How does a binder grip a surface where the greasy patches are scattered among charges? This largely helical site on the RGS domain of Xenopus tropicalis Regulator of G-protein signaling 1 mixes acids, bases and amides with a few hydrophobic side chains, and covering a polar group means making up for the water it loses. Our binder is a nanobody. All structures and binding effects here are computed, not observed in experiments.

Target sequence: SLEKLLISEDGQSVFREFLKSEFSEENIEFWLACEDYKATNDSEELRCKANVIYQEFIQPNANKQINIDFSTRNSVTKDLLEPTITTFNDAQKMIFILMERDSYPRFLKSEIFLRLA

Starting nanobody: DVQLVESGGGLVQPGGSLRLSCAASGRTSGLSTMGWFRQAPGKEREFIGAIWVTGGTTYYALSEKGRFTISRDNSKNTLYLQMNSLRPEDTAVYYCAARRLGLLFSPSDARYWGQGTLVTVSS

This is the structural model for those sequences.
């Protein structure tokens, strides 16, 4: 499963390589950044990480902007004033579902995956 | 494998400026973030700041007061740290670090380290 693949660094790296070949590596980069974010214990560090994730993946002119709906994007934008551990949860879930339904089935048929099997 | 080699350290007077470089070589296409740490004598390694390699977003430690600027030359796979208004307490070994996936904030985040370059700020 995709969840199992993303547990290991090796799985993350090979899936990122596949996504890069499809010009969609921002999806796993965002997903993993959110995992790191949720593991953060310090409130000032959390705020810093939230702003970095927003600037890289979410803001209107982000270079690696992820494909999430307007409602979710607007919610994250409002939460940046006082971000919490849950600020990116909805966006992260949307991106996981996108990868699981779209990219992951193609990955399982790819040369990258078959080389591992 | 990724190799990181810092350069540009040295002796500088208080109020001076110095630009550090970190040349990255090897399989650098897999890196997500690169950044700078420093370690003063008797202290733990301290995060200075980092940059997302692909998107270019920079970020800095909360204690950073705006005297240091991080930039990167993609064509040369080289990371820079511009240090201005240097003070004696900036004396430290400065380390380049990199991570494959995720943010770089603490020493445990780094997959790769350079060997460091010494910066001494003294009159």
């Amino acid at each position: 499963s995709l969840e199992k693949l993303l547990i290991s660094e090796d799985g993350q790296s090979v899936f990122r390589e596949f996504l890069k070949s499809e010009f969609s590596e921002e999806n796993i980069e965002f997903w993993l950044a959110c995992e790191d974010y949720k593991a953060t214990n310090d409130s000032e560090e959390l705020r810093c990480k939230a702003n970095v994730i927003y600037q890289e993946f979410i803001q209107p002119n982000a270079n690696k902007q992820i494909n999430i709906d307007f409602s979710t994007r607007n919610s994250v934008t409002k939460d940046l004033l006082e971000p919490t551990i849950t600020t990116f949860n909805d966006a992260q879930k949307m991106i996981f579902i996108l990868m699981e339904r779209d990219s992951y089935p193609r990955f399982l048929k790819s040369e990258i995956f078959l080389r591992l099997a | 494998d990724v190799q990181l080699v810092e350069s540009g350290g040295g002796l500088v007077q208080p109020g001076g400026s110095l630009r550090l470089s970190c040349a990255a070589s090897g399989r650098t296409s897999g890196l997500s973030t690169m950044g700078w740490f420093r370690q003063a004598p008797g202290k733990e390694r301290e995060f200075i700041g980092a940059i997302w390699v692909t998107g270019g977003t920079t970020y800095y430690a909360l204690s950073e007061k705006g005297r240091f600027t991080i930039s990167r030359d993609n064509s040369k796979n080289t990371l820079y740290l511009q240090m201005n208004s240097l003070r004696p307490e900036d004396t430290a070994v400065y380390y380049c670090a990199a991570r494959r996936l995720g943010l770089l904030f603490s020493p445990s985040d780094a997959r790769y380290w350079g060997q460091g370059t010494l910066v001494t700020v003294s009159s």

Numbering runs sequentially along each chain, without an antibody scheme. Residues belong to the binder unless labelled as the target's. At the outset, CDR2 sits around target Glu56, while CDR3 packs against target Leu32 and Lys49 and pairs arginines with target Glu9 and Asp36. Each step modifies the parent, the best design so far.

## Step 1: Positions 55, 57 and 101

The mutant combining Gly55 to Gln, Thr57 to His and Leu101 to Asp should bind far less avidly than the parent. In the parent's CDR2, the Gly55 backbone hydrogen-bonds to target Glu56 and Asn63, and Thr57 bonds to the same glutamate. Leu101, in CDR3, lies against target Gln12, Arg16 and Leu32. Burying an acid beside that leucine could be costly, but the variant cannot be placed reliably, so the cause stays open.

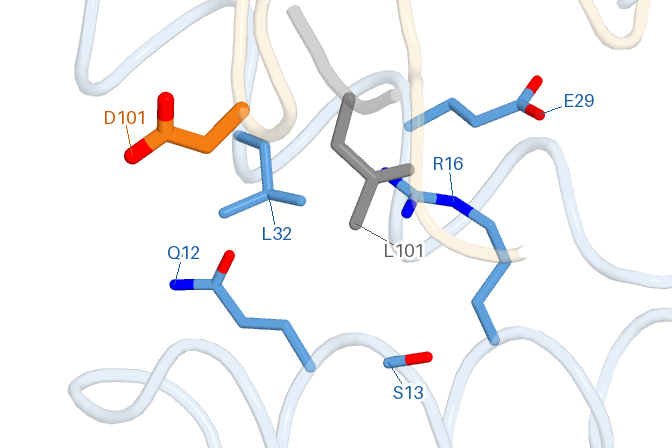
Leu101 to Asp, with the old side chain gray, the new one orange, and target residues including Gln12, Arg16 and Leu32 blue. Only one of the repeated predictions is pictured each time, with dashes for its possible hydrogen bonds; some don't hold up in repeat predictions, and the text doesn't count them.

## Step 2: Positions 30 and 55

Per the model, Gly30 to Asp with Gly55 to Asn probably impairs recognition severely. No dependable binding mode emerges. Gly30, in CDR1, only grazes target Arg16 in the parent. Glycine allows unusual backbone shapes, which the hydrogen bonds at position 55 may require, though neither replacement is tested alone.

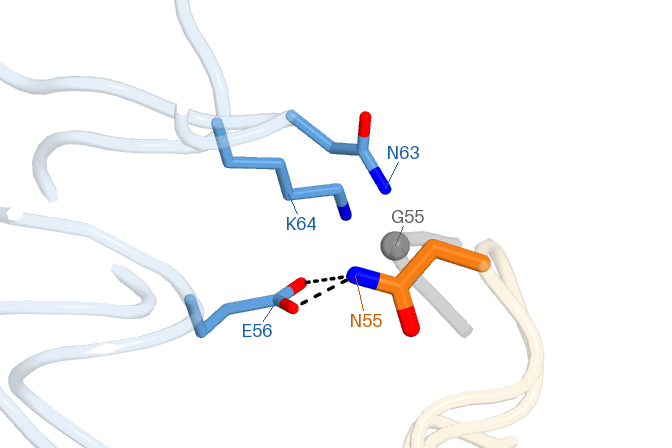
Gly55 to Asn beside target Glu56, Asn63 and Lys64.

## Step 3: Positions 54 and 57

Compared with the parent, the binder carrying Thr54 to Val and Thr57 to Gln shows a large predicted loss of affinity. Its placement is uncertain. Valine removes a hydroxyl near target Glu29 and Lys64, while glutamine may be too long to reproduce threonine's bond to target Glu56.

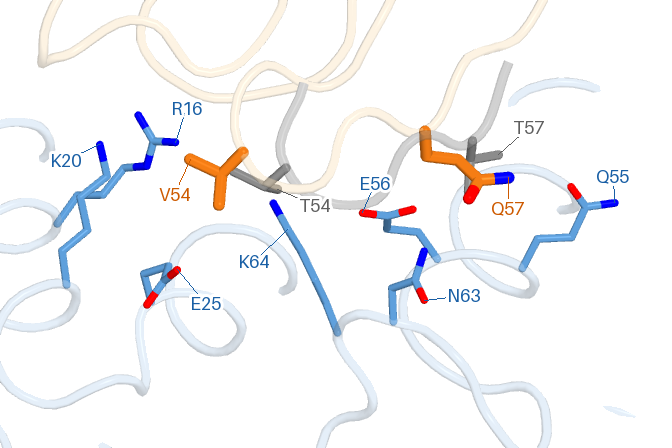
Thr54 to Val and Thr57 to Gln near target Gln55, Glu56 and Lys64.

## Step 4: Positions 57 and 103

The mutant with Thr57 to Gln and Leu103 to His should bind much less avidly than the parent. Leu103, in CDR3, rests against target Lys49, whose hydrocarbon stem may suit leucine better than a polar ring. Suspicion also falls on Gln57 again, but there is no trustworthy complex to inspect.

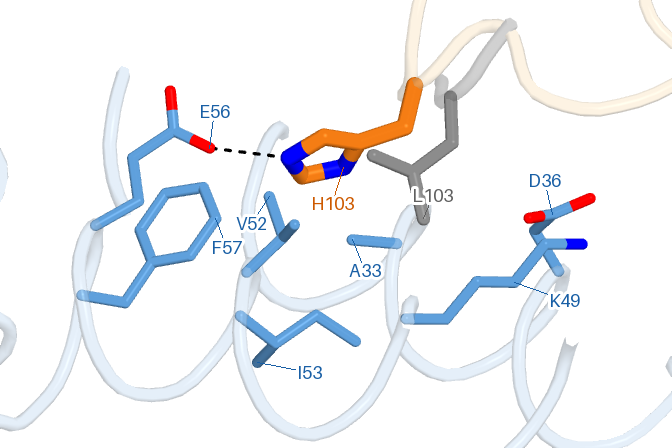
Leu103 to His among target Asp36, Lys49, Val52 and Ile53.

## Step 5: Positions 30, 99 and 101

In the model, combining Gly30 to Leu, Arg99 to Gly and Leu101 to Tyr probably leaves recognition intact. The Arg99 salt bridge to target Asp36 disappears, Tyr101 keeps the packing on target Gln12 and Leu32, and Leu30 merely brushes target Ser13. New contacts, including a salt bridge from Arg100 to target Glu9, may compensate. The parent stays.

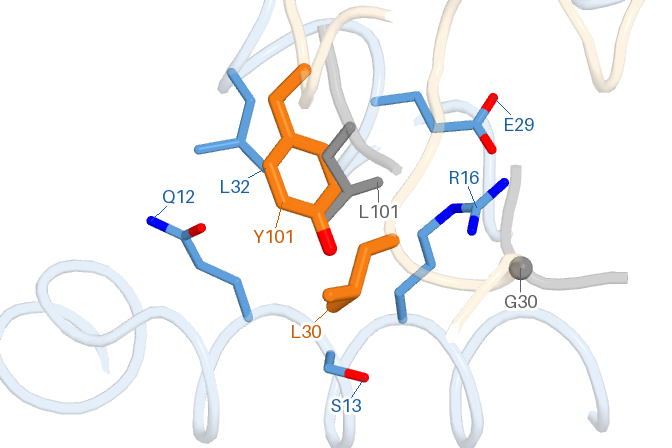
Leu101 to Tyr and Gly30 to Leu near target Gln12, Ser13 and Leu32.

## Step 6: Positions 53 and 54

Relative to the parent, Val53 to Leu with Thr54 to Ser brings a predicted gain in affinity. Position 53 has no lasting contact before or after. Where threonine only skimmed the surface, Ser54 hydrogen-bonds to target Glu29 and nestles against target Lys64. Trp52 also gains packing on that glutamate. Shedding a methyl may let the hydroxyl approach, although the two replacements are not separated. Both carry forward.

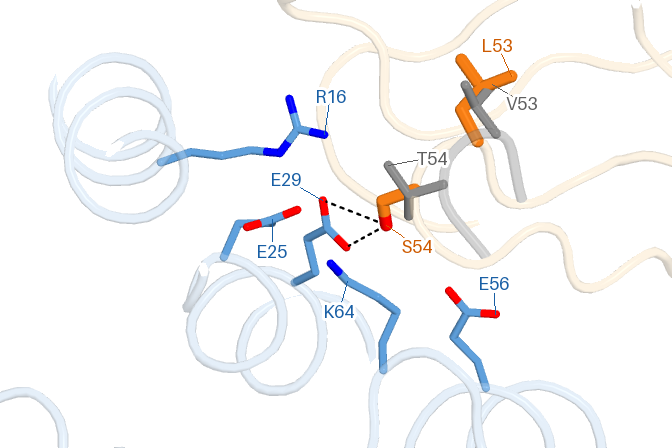
Thr54 to Ser and Val53 to Leu with target Glu29, Glu56 and Lys64.

## Step 7: Positions 54 and 105

The Ser54 to Asn, Phe105 to Pro mutant should bind far more weakly than its parent. It finds no convincing orientation. Asparagine may not fit serine's niche, and proline could bend CDR3 while giving up the ring's packing on target Glu45, Cys48 and Lys49.

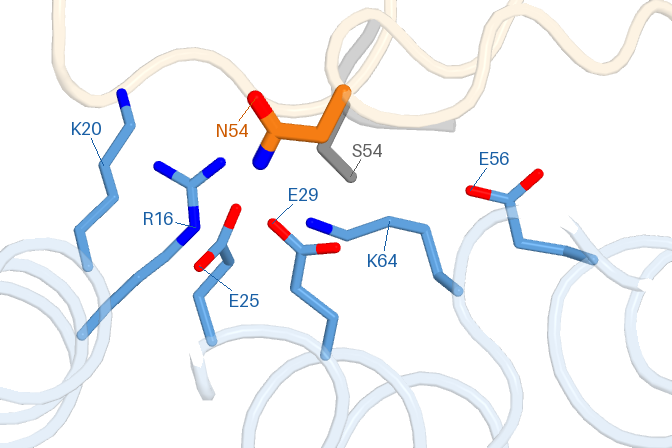
Ser54 to Asn, laid onto the earlier design's pose, near target Glu29 and Lys64.

## Step 8: Position 30

Per the model, Gly30 to Ser probably enhances recognition. The contacts do not explain why: glycine's backbone hydrogen bond to target Arg16, present in this parent, gives way to a glancing touch. Ser30 is kept.

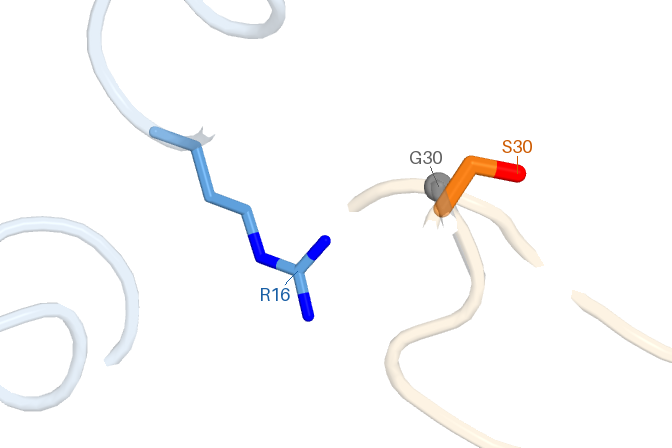
Gly30 to Ser beside target Arg16.

## Step 9: Position 101

Against the parent, the binder carrying Leu101 to Asn shows a computed loss of affinity. Asparagine still meets target Leu32 and trades packing on target Gln12 for a hydrogen bond, which may not repay the cost of dehydrating an amide. Elsewhere, Ser54 loses a bond to target Glu56.

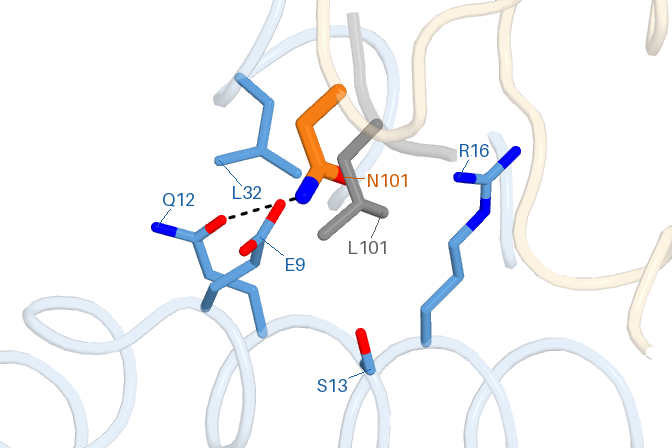
Leu101 to Asn with target Gln12 and Leu32.

## Step 10: Positions 55 and 101

The mutant with Gly55 to His and Leu101 to Ile should bind far less avidly than the parent. Isoleucine preserves hydrophobic character near target Leu32, so histidine is the likelier culprit. As with the earlier variants lacking Gly55, no reliable complex emerges, though each includes other changes.

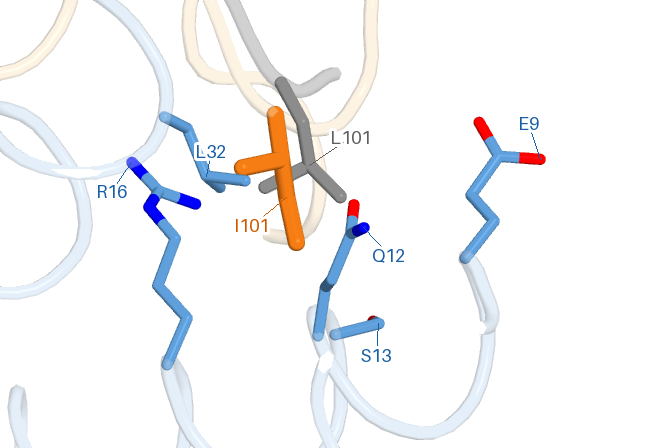
Leu101 to Ile near target Gln12, Arg16 and Leu32.

## Step 11: Positions 31, 101 and 105

By the model's account, Leu31 to Asp, Leu101 to Asn and Phe105 to Val together probably improve recognition. Position 31, in CDR1, loses its backbone bond to target Arg16, and Asn101 again bonds to target Gln12. Val105 keeps the ring's contacts with target Cys48 and Lys49 and adds target Glu45, while the Leu103 backbone gains a bond to target Asp36. Since Asn101 alone was unfavorable, its companions apparently outweigh or alter its effect. All three carry forward.

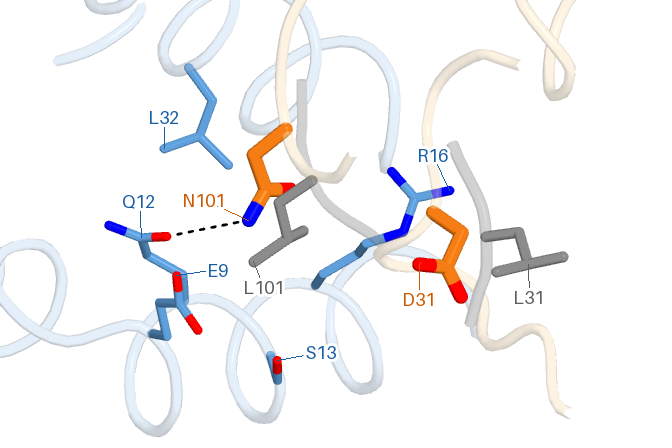
Leu101 to Asn and Leu31 to Asp with target Gln12, Arg16 and Leu32.

## Step 12: Position 102

Compared with the new parent, Gly102 to Lys causes a large predicted drop in affinity. Lysine presses against target Asp36, which glycine scarcely reached, but forms no salt bridge. Its CDR3 neighbors Arg100, Asn101 and Leu103 lose their links to target Glu9, Gln12 and Asp36, respectively, suggesting that the added bulk displaces the loop.

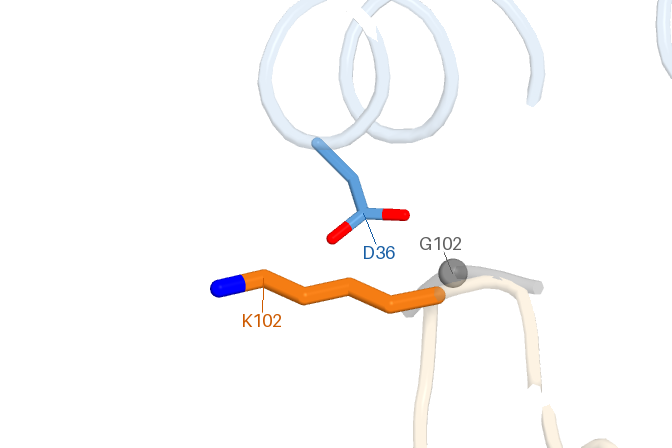
Gly102 to Lys beside target Asp36.

## Step 13: Position 105

The Val105 to Phe mutant should bind much less avidly than the parent. This reversal isolates valine's value in the current background. Both side chains contact target Glu45, Cys48 and Lys49, but with the ring, Leu103 loses target Ile53 and Asp109 loses its salt bridge to target Lys49. The smaller residue may let its neighbors settle closer.

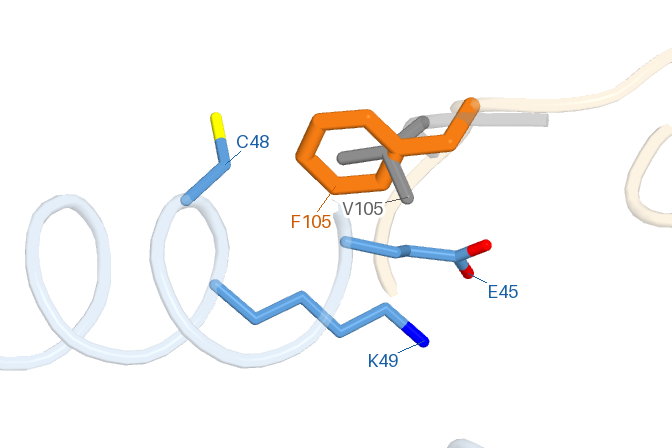
Val105 to Phe against target Glu45, Cys48 and Lys49.

## Step 14: Positions 56 and 57

Per the model, Gly56 to Glu with Thr57 to Met probably harms recognition greatly. Where glycine made little contact, glutamate forms salt bridges with target Arg16 and Lys20 but also approaches target Glu25 and Glu29. Methionine replaces threonine's hydrogen bond with packing on target Glu56 and Phe57. The binder shifts, and Trp52 and Ser54 lose contacts, a cost the new bridges seemingly cannot cover.

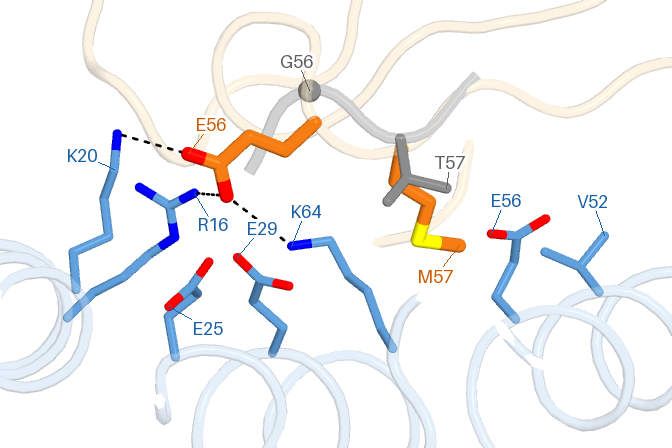
Thr57 to Met and Gly56 to Glu, with the old binder laid onto the new pose, near target Arg16, Lys20, Glu29 and Glu56.

## Step 15: Positions 59 and 103

Next to the parent, the binder with Tyr59 to Trp and Leu103 to Tyr shows a steep predicted loss of affinity. Position 59, in CDR2, still covers target Val52. Tyr103 retains target Val52 and Ile53 and reaches target Ala33, but gives up target Lys49 and the backbone bond to target Asp36. The larger rings may keep the loops from seating properly.

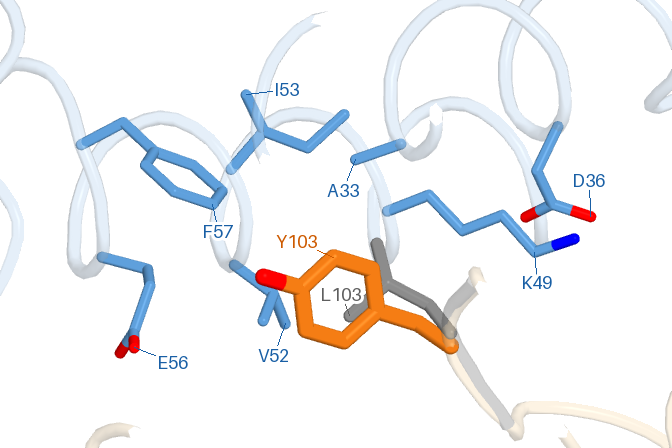
Leu103 to Tyr among target Ala33, Asp36, Val52 and Ile53.

## Step 16: Positions 52 and 107

The mutant with Trp52 to Arg and Pro107 to Ala should bind more avidly than the parent. Tryptophan lay against target Ala33, Glu56 and Phe57 and hydrogen-bonded to the glutamate. Arginine concentrates on that acid, packing against it and forming a salt bridge. Position 107 has no persistent contact either way, so charge pairing is a plausible explanation, although alanine could help by relaxing CDR3. Both are kept.

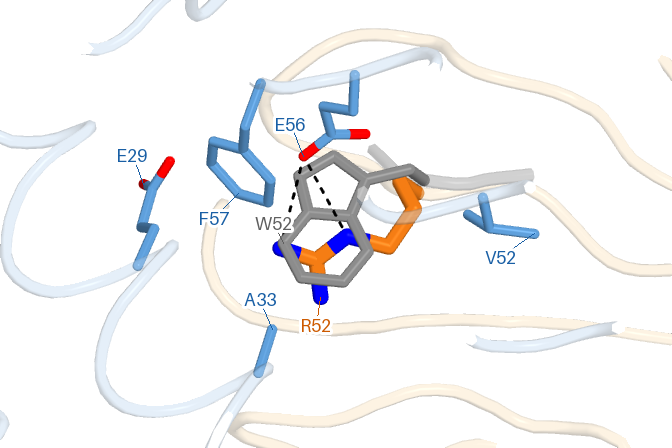
Trp52 to Arg with target Ala33, Glu56 and Phe57.

## What the predictions favor

The best design comes from step 16 and is predicted to bind far better than the start. It carries Ser30, Asp31, Arg52, Leu53, Ser54, Asn101, Val105 and Ala107.

Final nanobody: DVQLVESGGGLVQPGGSLRLSCAASGRTSSDSTMGWFRQAPGKEREFIGAIRLSGGTTYYALSEKGRFTISRDNSKNTLYLQMNSLRPEDTAVYYCAARRNGLLVSASDARYWGQGTLVTVSS

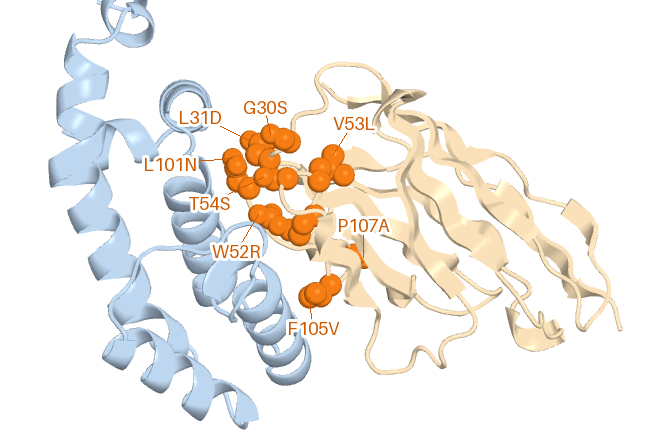
The final complex, with the target pale blue, the binder pale orange and side chains that differ from the start as orange spheres.

In CDR2, the predictions favor closely fitted polar contacts: Arg52 and Thr57 on target Glu56, a small hydroxyl at 54 between target Glu29 and Lys64, and the Gly55 backbone on target Asn63. In CDR1, they favor serine at 30, which ends up hydrogen-bonded to target Arg16.

Hydrophobic packing comes from Tyr59, Leu103 and Val105 along the target helix from Glu45 to Ile53, with aliphatic side chains preferred at 103 and 105. Arg99 and Arg111 pair with target Asp36 and Glu9, though the former bridge appears replaceable. Position 101 covers target Leu32, and asparagine there is tolerated in combination without being favored alone.

The predictions argue against lysine at 102 and rings at 103 or 105. They also discourage replacing Gly55 or Thr57, although that evidence, like the evidence at 103, comes only from combined replacements.